# An antibody Fv against a Parcubacteria bAvd-like protein

This site posed a problem of mixed chemistry: a binder had to cover aromatic and aliphatic side chains on a helical surface while also satisfying nearby acidic groups and the backbone of an N-terminal loop. The target was a bAvd-like domain-containing protein from the Parcubacteria group, possibly just one domain of it. All structures and outcomes here were computed, not measured.

Target sequence: MARYDHTPIFQKAYILTVNVYKATSNFKREYKYTLGEKTKLLCNDLLDLIVVVNSAENKLELLEKLNNKLETLRIHLRLAFDLKAISRGQLGELNRQIEEIGRQIGGWQKWAHR

Starting Fv: VH: QVQLVQSGAEVKKPGESVKVSCKASGYLLQFLLLHWVRQAPGQGLEWMGWIYLRTGRTQYNEKFKGRVTITADKSTSTAYMELSSLRSEDTAVYYCARLFTDDDYWGQGTTVTVSS VL: DIQMTQSPSSLSASVGDRVTITCKASQNIGDYFAWYQQKPGKAPKLLISSASTLQSGVPSRFSGSGSGTDFTLTISSLQPEDFATYFCQQYFGLPYTFGQGTKVEIK

Structure prediction before any mutation:
Amino acid sequence: MARYDHTPIFQKAYILTVNVYKATSNFKREYKYTLGEKTKLLCNDLLDLIVVVNSAENKLELLEKLNNKLETLRIHLRLAFDLKAISRGQLGELNRQIEEIGRQIGGWQKWAHR
Amino acid sequence: QVQLVQSGAEVKKPGESVKVSCKASGYLLQFLLLHWVRQAPGQGLEWMGWIYLRTGRTQYNEKFKGRVTITADKSTSTAYMELSSLRSEDTAVYYCARLFTDDDYWGQGTTVTVSS
Amino acid sequence: DIQMTQSPSSLSASVGDRVTITCKASQNIGDYFAWYQQKPGKAPKLLISSASTLQSGVPSRFSGSGSGTDFTLTISSLQPEDFATYFCQQYFGLPYTFGQGTKVEIK
Repeated sequence: MARYDHTPIFQKAYILTVNVYKATSNFKREYKYTLGEKTKLLCNDLLDLIVVVNSAENKLELLEKLNNKLETLRIHLRLAFDLKAISRGQLGELNRQIEEIGRQIGGWQKWAHR
Repeated sequence: QVQLVQSGAEVKKPGESVKVSCKASGYLLQFLLLHWVRQAPGQGLEWMGWIYLRTGRTQYNEKFKGRVTITADKSTSTAYMELSSLRSEDTAVYYCARLFTDDDYWGQGTTVTVSS
Repeated sequence: DIQMTQSPSSLSASVGDRVTITCKASQNIGDYFAWYQQKPGKAPKLLISSASTLQSGVPSRFSGSGSGTDFTLTISSLQPEDFATYFCQQYFGLPYTFGQGTKVEIK
């Protein structure tokens, strides 16, 4: 039986990561090395986690961690918007990307229950 | 943009090993998930495995059990694929590739010829 | 492993012809499916992902359809630059597997 392939979700998370790195590069100095840095590290963690899920003993635990990290990322981006560090358009596009990744995690969770 | 440049052609004898390199250049290279795919003359494509450059984690096609080793050097953003115990059936073009992107990033290919 | 079977293995066609290539998966793979074009001496080029999503820069005469086990690549009006070998691929599960290829030649 073939394993669930994580490459498509990794690809979308990579694109999100590139976009977050570009957005945070424009932060004011006050936020760049605090909020900006933490937001980038969150994206790094997402990518690292995606590649290890299928070889883990408790896949569902790791998938829940992925969901939690996505929600934390959403909160960081909202704060960045409230601080005027990103535009409303940037927030909307980044949230759309996060939502798509969330849907794919849902499919992965269903596979992992089997 | 990401570019992938592979090492040059190799001629080998049965029983030997070959190690092909794939150097990435571009942005955010540590997060690349690189695939190795080969193509025998006049044949289709065969997936060999992937490596995540940041951690060195790999996944292999079990067809190559015990014969393929994929590694990476993070400091140079270079992946390596080593295939051991070569047979004439291993004669192929070996590609490294970043799959399933909007921009198709394949290396130029490395021809490996295995003959007695 | 998931087997991908293409039909036909080769075909001859004229410029302007409608060309149809099919690919069958040995199990349900949803839409985790791609079409590639390959010209001699070159790496494959991704044409279509997710069964029907055309890649940037690919002419609209190319289209993909299907889901589950049966997939189709259609070239609505064949052009001189379309003479190549076409491969299908599943990425539902590991190992990734490819069809054997369909060579499209000038009649």

The prefixes H: and L: mark the binder's heavy and light chains, each numbered sequentially. Residues without a prefix belong to the target.

In the starting model, CDR-H1 covered a largely hydrophobic patch, with H:L28 against V18 and Y21, and H:F31 against Y14, N44 and L47. CDR-H2 engaged D48, V51 and S55, CDR-H3 lay along T7, Q11 and Y14, and the light chain met the N-terminal segment around D5. Each step was compared with the parent sequence, the best design up to that point.

## CDR-H3 and its neighbours along the first helix

Step 1 tried H:L99N + H:F100K + L:L94G on the target, a predicted impairment. H:F100 had rested against T7, whereas the lysine made a backbone hydrogen bond to R3. H:N99 traded the leucine's faint contact with Q11 for M1, A2 and R3, and L:G94 left the N-terminal loop. The pose shifted, and contacts with H6, F10 and Y14 were lost. The new grip on the terminus apparently did not repay that lost helix packing.

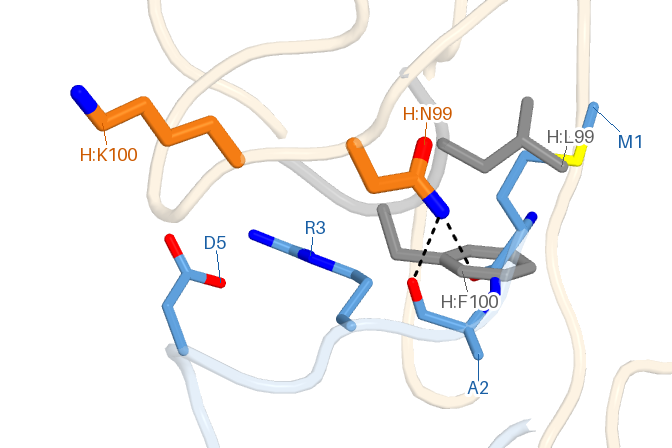
H:L99N + H:F100K near M1, A2, R3 and D5, with the old binder laid onto the new pose, old side chains gray, new ones orange and target residues blue. These views use one predicted model apiece and draw its polar contacts as dashes; the text counts only contacts that most of the models share.

Step 2, H:F31P + H:R98Y + H:F100M, was annotated as strongly affinity-reducing in the prediction. The original residues had covered T7, Y14, N44 and L47, and the variant could not be placed reliably. Proline removed a broad aromatic surface and may have distorted CDR-H1, but its effect could not be separated from the CDR-H3 swaps.

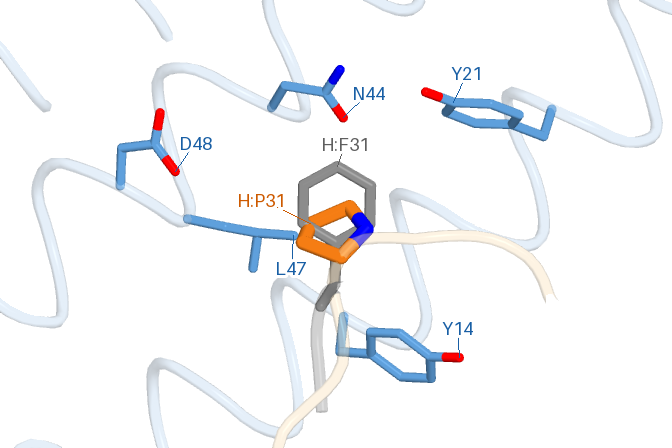
H:F31P with target residues Y14, Y21, N44, L47 and D48.

My read on step 3, H:W50Q + H:R98V + H:F100T, was a large loss in predicted affinity. H:W50 had leaned on H6, H:R98 on Y14 and H:F100 on T7. With smaller side chains at all of them, no dependable binding geometry emerged, plausibly because too much packing surface went at once.

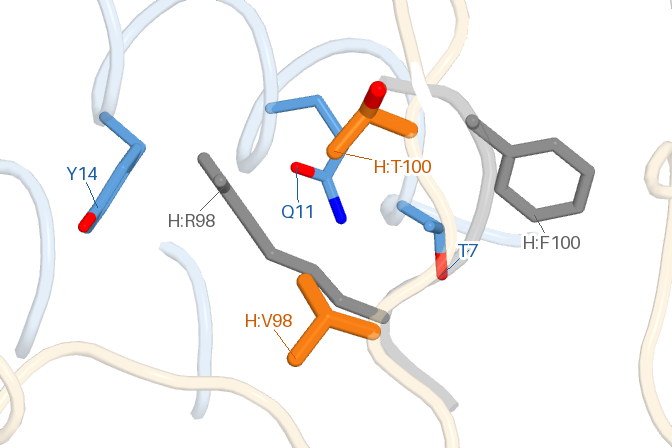
H:F100T + H:R98V with target residues T7, Q11 and Y14.

## The rim and the CDR-H2 face

Step 4 put H:Y27F + H:Q59E + L:Y91H on the target, a probable wash in the model. H:F27 kept the backbone hydrogen bond to Y14, which needed no tyrosine hydroxyl, and reached V18. L:H91 retained P8 and added D5. Against that, H:E59 lost a marginal contact with R3, and H:T101 came off Q11. These swaps were not kept.

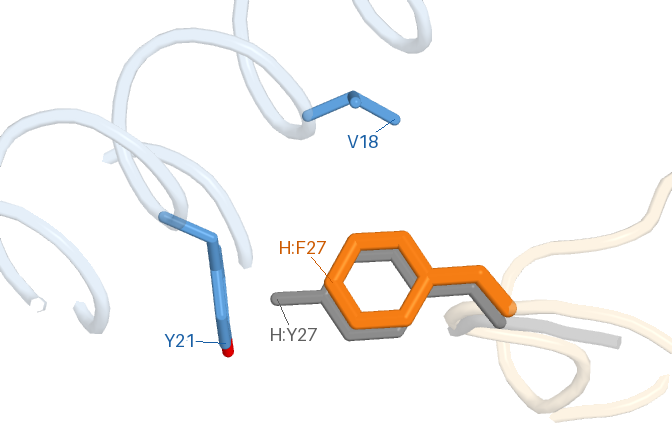
H:Y27F beside target residues V18 and Y21.

The computed annotation for step 5, H:R54H, was affinity-neutral. The arginine's salt bridge to D48 became a hydrogen bond from histidine, suggesting that this carboxylate could be satisfied without a full positive charge. The parent sequence kept its arginine.

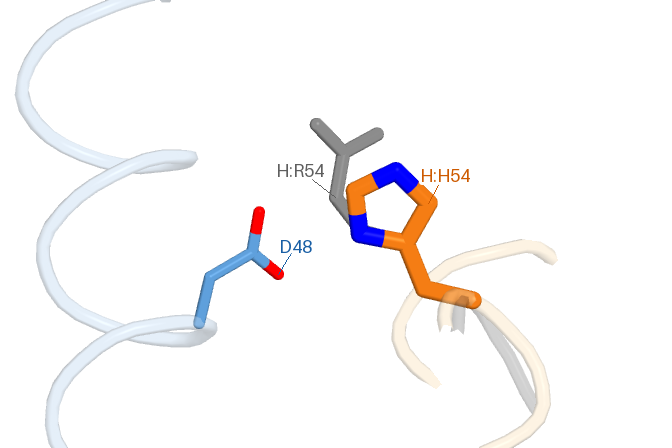
H:R54H beside target residue D48.

I read step 6, H:R57H, as a large gain in predicted affinity. Arginine had lain against V51 and hydrogen-bonded to S55. Histidine settled against V52, while H:W50 picked up V51 and H:L32 lost Y14. A compact ring may have suited these valines better than a long, charged side chain did, at least in this background. The variant became the parent sequence.

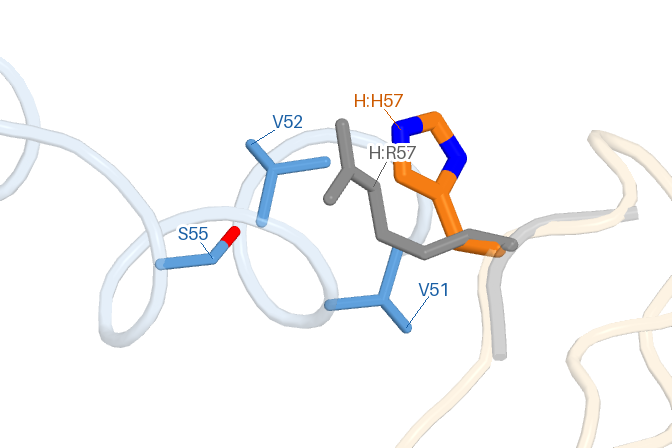
H:R57H with target residues V51, V52 and S55.

## CDR-L3 at D5 and CDR-H1 at Y14

Step 7 brought H:F31V + L:G93P + L:Y96F to the target, a severe predicted impairment. Valine only grazed N44, where phenylalanine had spanned Y14, N44 and L47. Without the hydroxyl, L:F96 lost the hydrogen bonds to D5 and T7, and neither it nor L:P93 held a lasting contact. H:W50 also left V51. Lost hydrophobic cover and lost polar bonds could both have contributed.

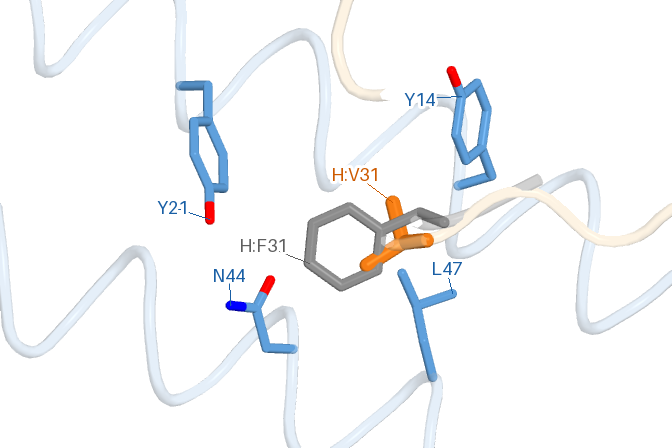
H:F31V with target residues Y14, Y21, N44 and L47.

Step 8, L:Y96N, was modelled as affinity-reducing. Asparagine bonded to Q11 instead of D5 and T7, and the binder shifted. Some new contacts formed at Y14 and I15, but H:L28 left V18 and Y21, and H:F31 lost its packing against Y14. The shorter side chain probably could not reach the tyrosine's partners from the original pose.

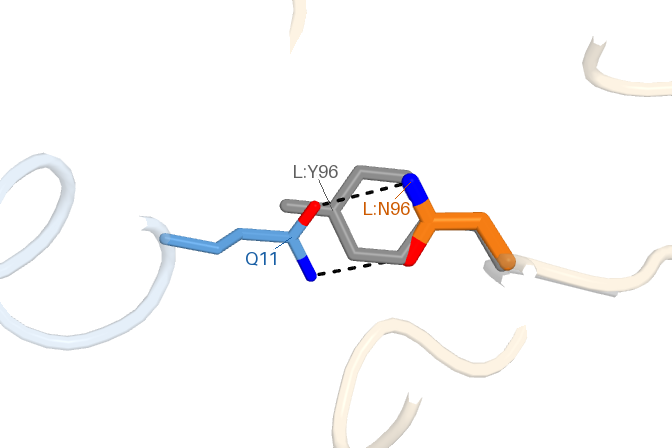
L:Y96N near target residue Q11, with the old binder laid onto the new pose.

My read on step 9, H:L28F + L:G93A + L:Y96R, was a gain in predicted affinity. H:F28 kept V18 and Y21 and extended to Y14, while L:R96 replaced the tyrosine's hydrogen bonds with a salt bridge to D5. L:A93, like the glycine, only brushed the N-terminal loop. Elsewhere, H:H57 bonded to S55, the H:Y60 backbone bonded to R3, and H:F100 moved from T7 to Y14. Wider aromatic cover and charge pairing were both plausible causes, though neither was isolated. All three swaps entered the parent sequence.

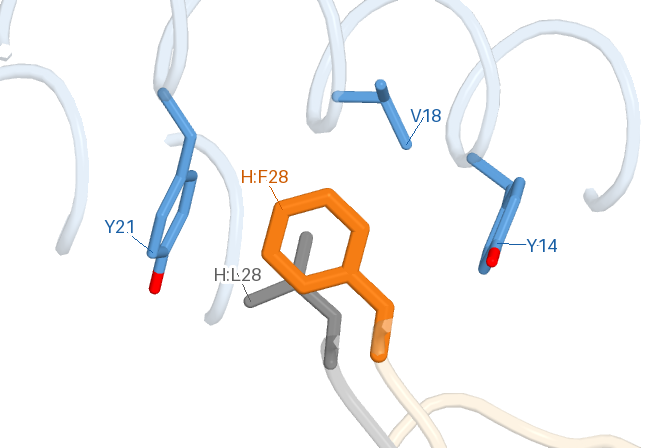
H:L28F with target residues Y14, V18 and Y21.

## The heavy-chain loops around D48, V51 and T7

Step 10 tried H:G56L + H:H57R + H:D104N on the target, a predicted wash. Positions H:56 and H:104 had no stable contact before or after. The restored arginine touched V51 and V52 but lacked histidine's hydrogen bonds to S55 and the V51 backbone. Meanwhile, H:H35 gained T7, H:T55 gained D48 and H:R98 gained Y14. These may have compensated, so histidine's earlier advantage seemed to depend on its surroundings. The parent sequence stood.

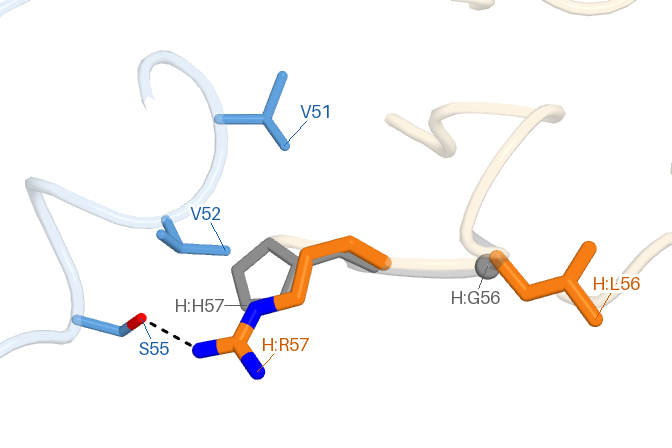
H:H57R + H:G56L with target residues V51, V52 and S55.

The computed annotation for step 11, H:D103G, was affinity-neutral. Neither residue at this CDR-H3 position engaged the target steadily, which probably explained the tolerance. L:R96 lost some packing against D5 at no evident cost, and the swap was not adopted here.

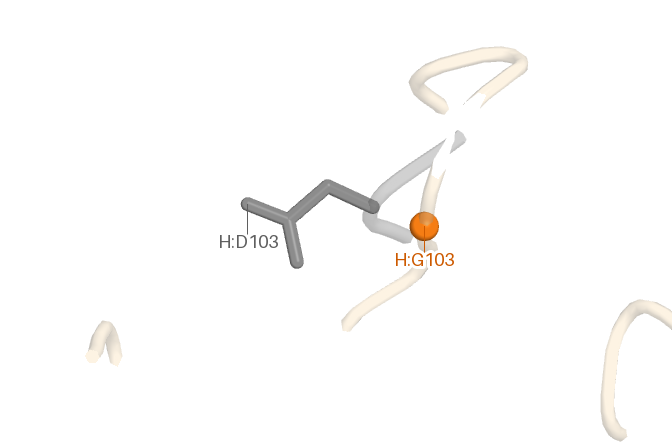
H:D103G, with no target residue close enough to be drawn.

I read step 12, H:R54P, as a large loss in expected affinity. The arginine had paired with D48, and the proline variant yielded no trustworthy pose. Proline could donate no hydrogen bond to the carboxylate and may also have strained CDR-H2.

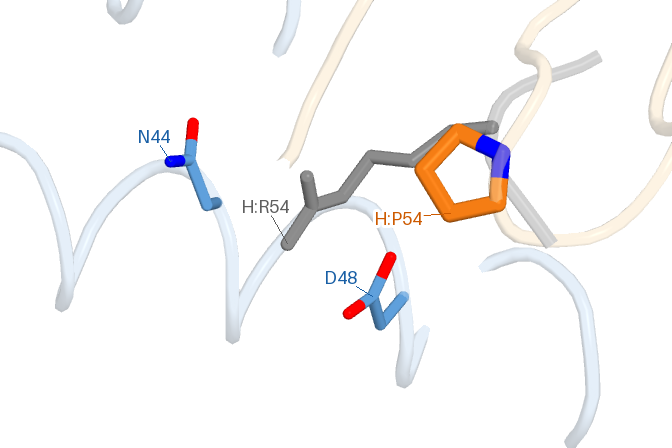
H:R54P with target residues N44 and D48.

Step 13 put H:G56L alone on the target, a probable wash in the model. Like glycine, leucine found no lasting partner, so its extra hydrophobic surface apparently went unused. H:H57 lost its bond to the V51 backbone, and the swap was set aside.

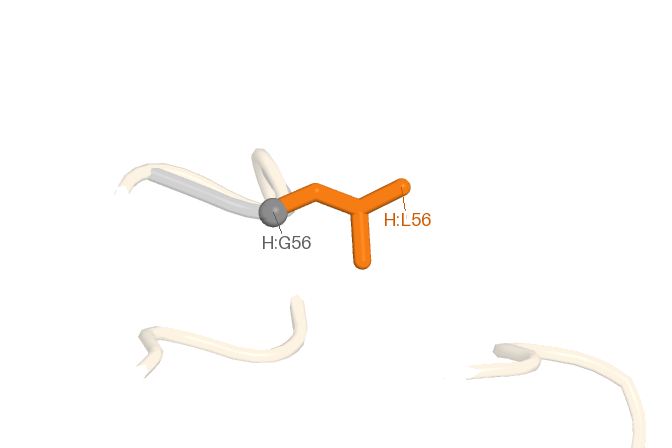
H:G56L, with no target residue near enough to be shown.

Step 14, H:H35Q, was modelled as affinity-neutral. This CDR-H1 histidine had only skimmed T7 in the parent sequence, so glutamine's lack of contact presumably cost little. H:T101 gained P8, while H:H57 lost V51 and L:R96 lost packing against D5. Histidine was retained.

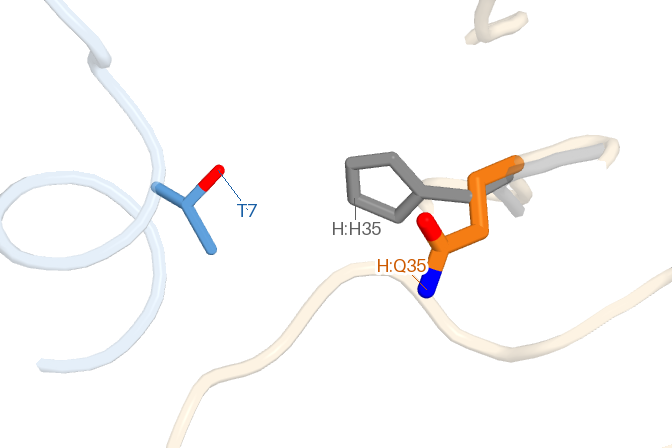
H:H35Q beside target residue T7.

My read on step 15, H:R54G, was a loss in predicted affinity. Glycine gave up the salt bridge to D48 with nothing in its place, and contacts also slipped at L47, V51 and D5. Since histidine had been tolerated, a polar partner for D48 looked important. The heavier penalty for proline was consistent with an added backbone cost.

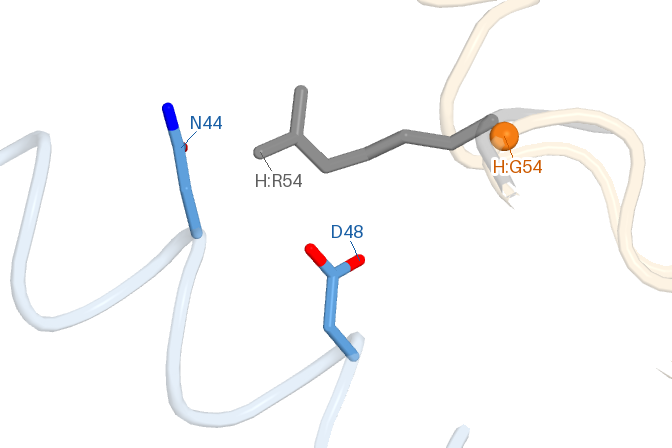
H:R54G with target residues N44 and D48.

## CDR-H3 at Q11 and the light-chain edge

Step 16 brought H:R54S + H:F100S + L:L94V to the target, a severe predicted impairment. H:S54 scarcely reached D48, and H:S100 kept Q11 but lost Y14. L:V94 preserved the leucine's contacts with R3 and D5, including the backbone pairing with R3, which made the serines the likelier causes. H:H57 and H:Y60 also lost hydrogen bonds, and gains such as a salt bridge from H:D102 to K12 did not make up the difference.

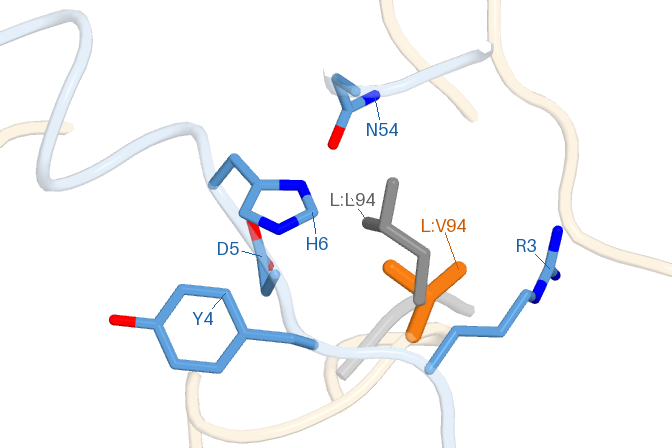
L:L94V with target residues R3, Y4, D5, H6 and N54.

The computed annotation for step 17, H:F100W + H:D103G + L:Y32K, was affinity-enhancing. Tryptophan kept the phenylalanine's hold on Q11 and Y14 and extended it to I15. H:G103 stayed clear of the target, and L:K32 gave up a faint contact with Y4. H:F28 gained a backbone hydrogen bond to Y14, while H:H57 lost its bond to S55. Because H:D103G alone had been neutral, the larger ring was a reasonable explanation, although L:Y32K could have contributed. All three swaps were kept.

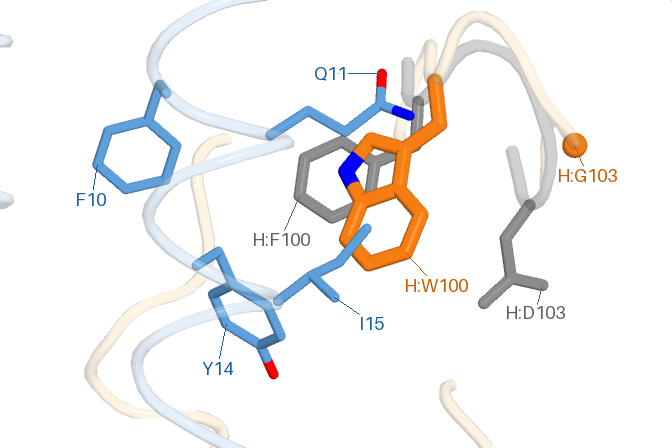
H:F100W + H:D103G with target residues F10, Q11, Y14 and I15.

## The whole interface

The best design came from step 17 and carried H:L28F + H:R57H + H:F100W + H:D103G + L:Y32K + L:G93A + L:Y96R. It was predicted to bind far better than the starting Fv, with a confidently modelled interface.

Final Fv: VH: QVQLVQSGAEVKKPGESVKVSCKASGYFLQFLLLHWVRQAPGQGLEWMGWIYLRTGHTQYNEKFKGRVTITADKSTSTAYMELSSLRSEDTAVYYCARLWTDGDYWGQGTTVTVSS VL: DIQMTQSPSSLSASVGDRVTITCKASQNIGDKFAWYQQKPGKAPKLLISSASTLQSGVPSRFSGSGSGTDFTLTISSLQPEDFATYFCQQYFALPRTFGQGTKVEIK

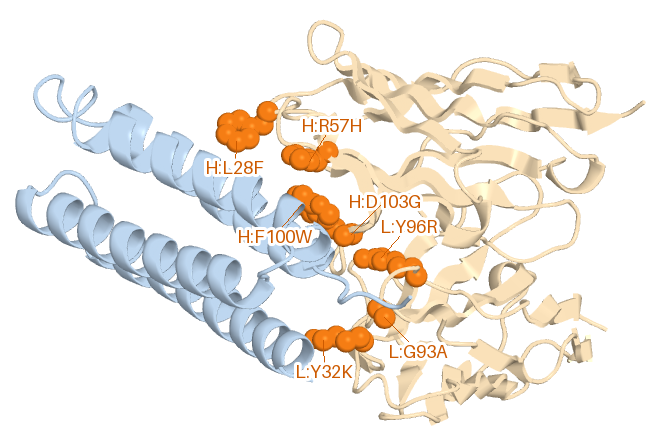
The final complex, with the target pale blue, the binder pale orange and side chains that differ from the start as orange spheres.

The predictions favored broad aromatic cover around Y14: phenylalanine at H:28 toward V18 and Y21, phenylalanine at H:31 toward N44 and L47, and tryptophan at H:100 toward Q11 and I15. Each of these preferences was inferred from combined swaps. H:W50 and H:Y52 continued the cover across H6, F10 and V51. Histidine at H:57, beside V51 and V52, gave the only gain traced to a single swap, although arginine served about as well in a later combination.

The acidic residues were best met by polar side chains long enough to reach them: arginine or histidine at H:54 for D48, and arginine or tyrosine at L:96 for D5. Backbone hydrogen bonds from L:F92 and L:L94 held the N-terminal loop. Positions H:35, H:56 and H:103 tolerated the single swaps tried but gained nothing from them. The predictions argued against glycine or proline at H:54 and asparagine at L:96, and against every tested combination that removed the aromatic ring at H:31 or H:100.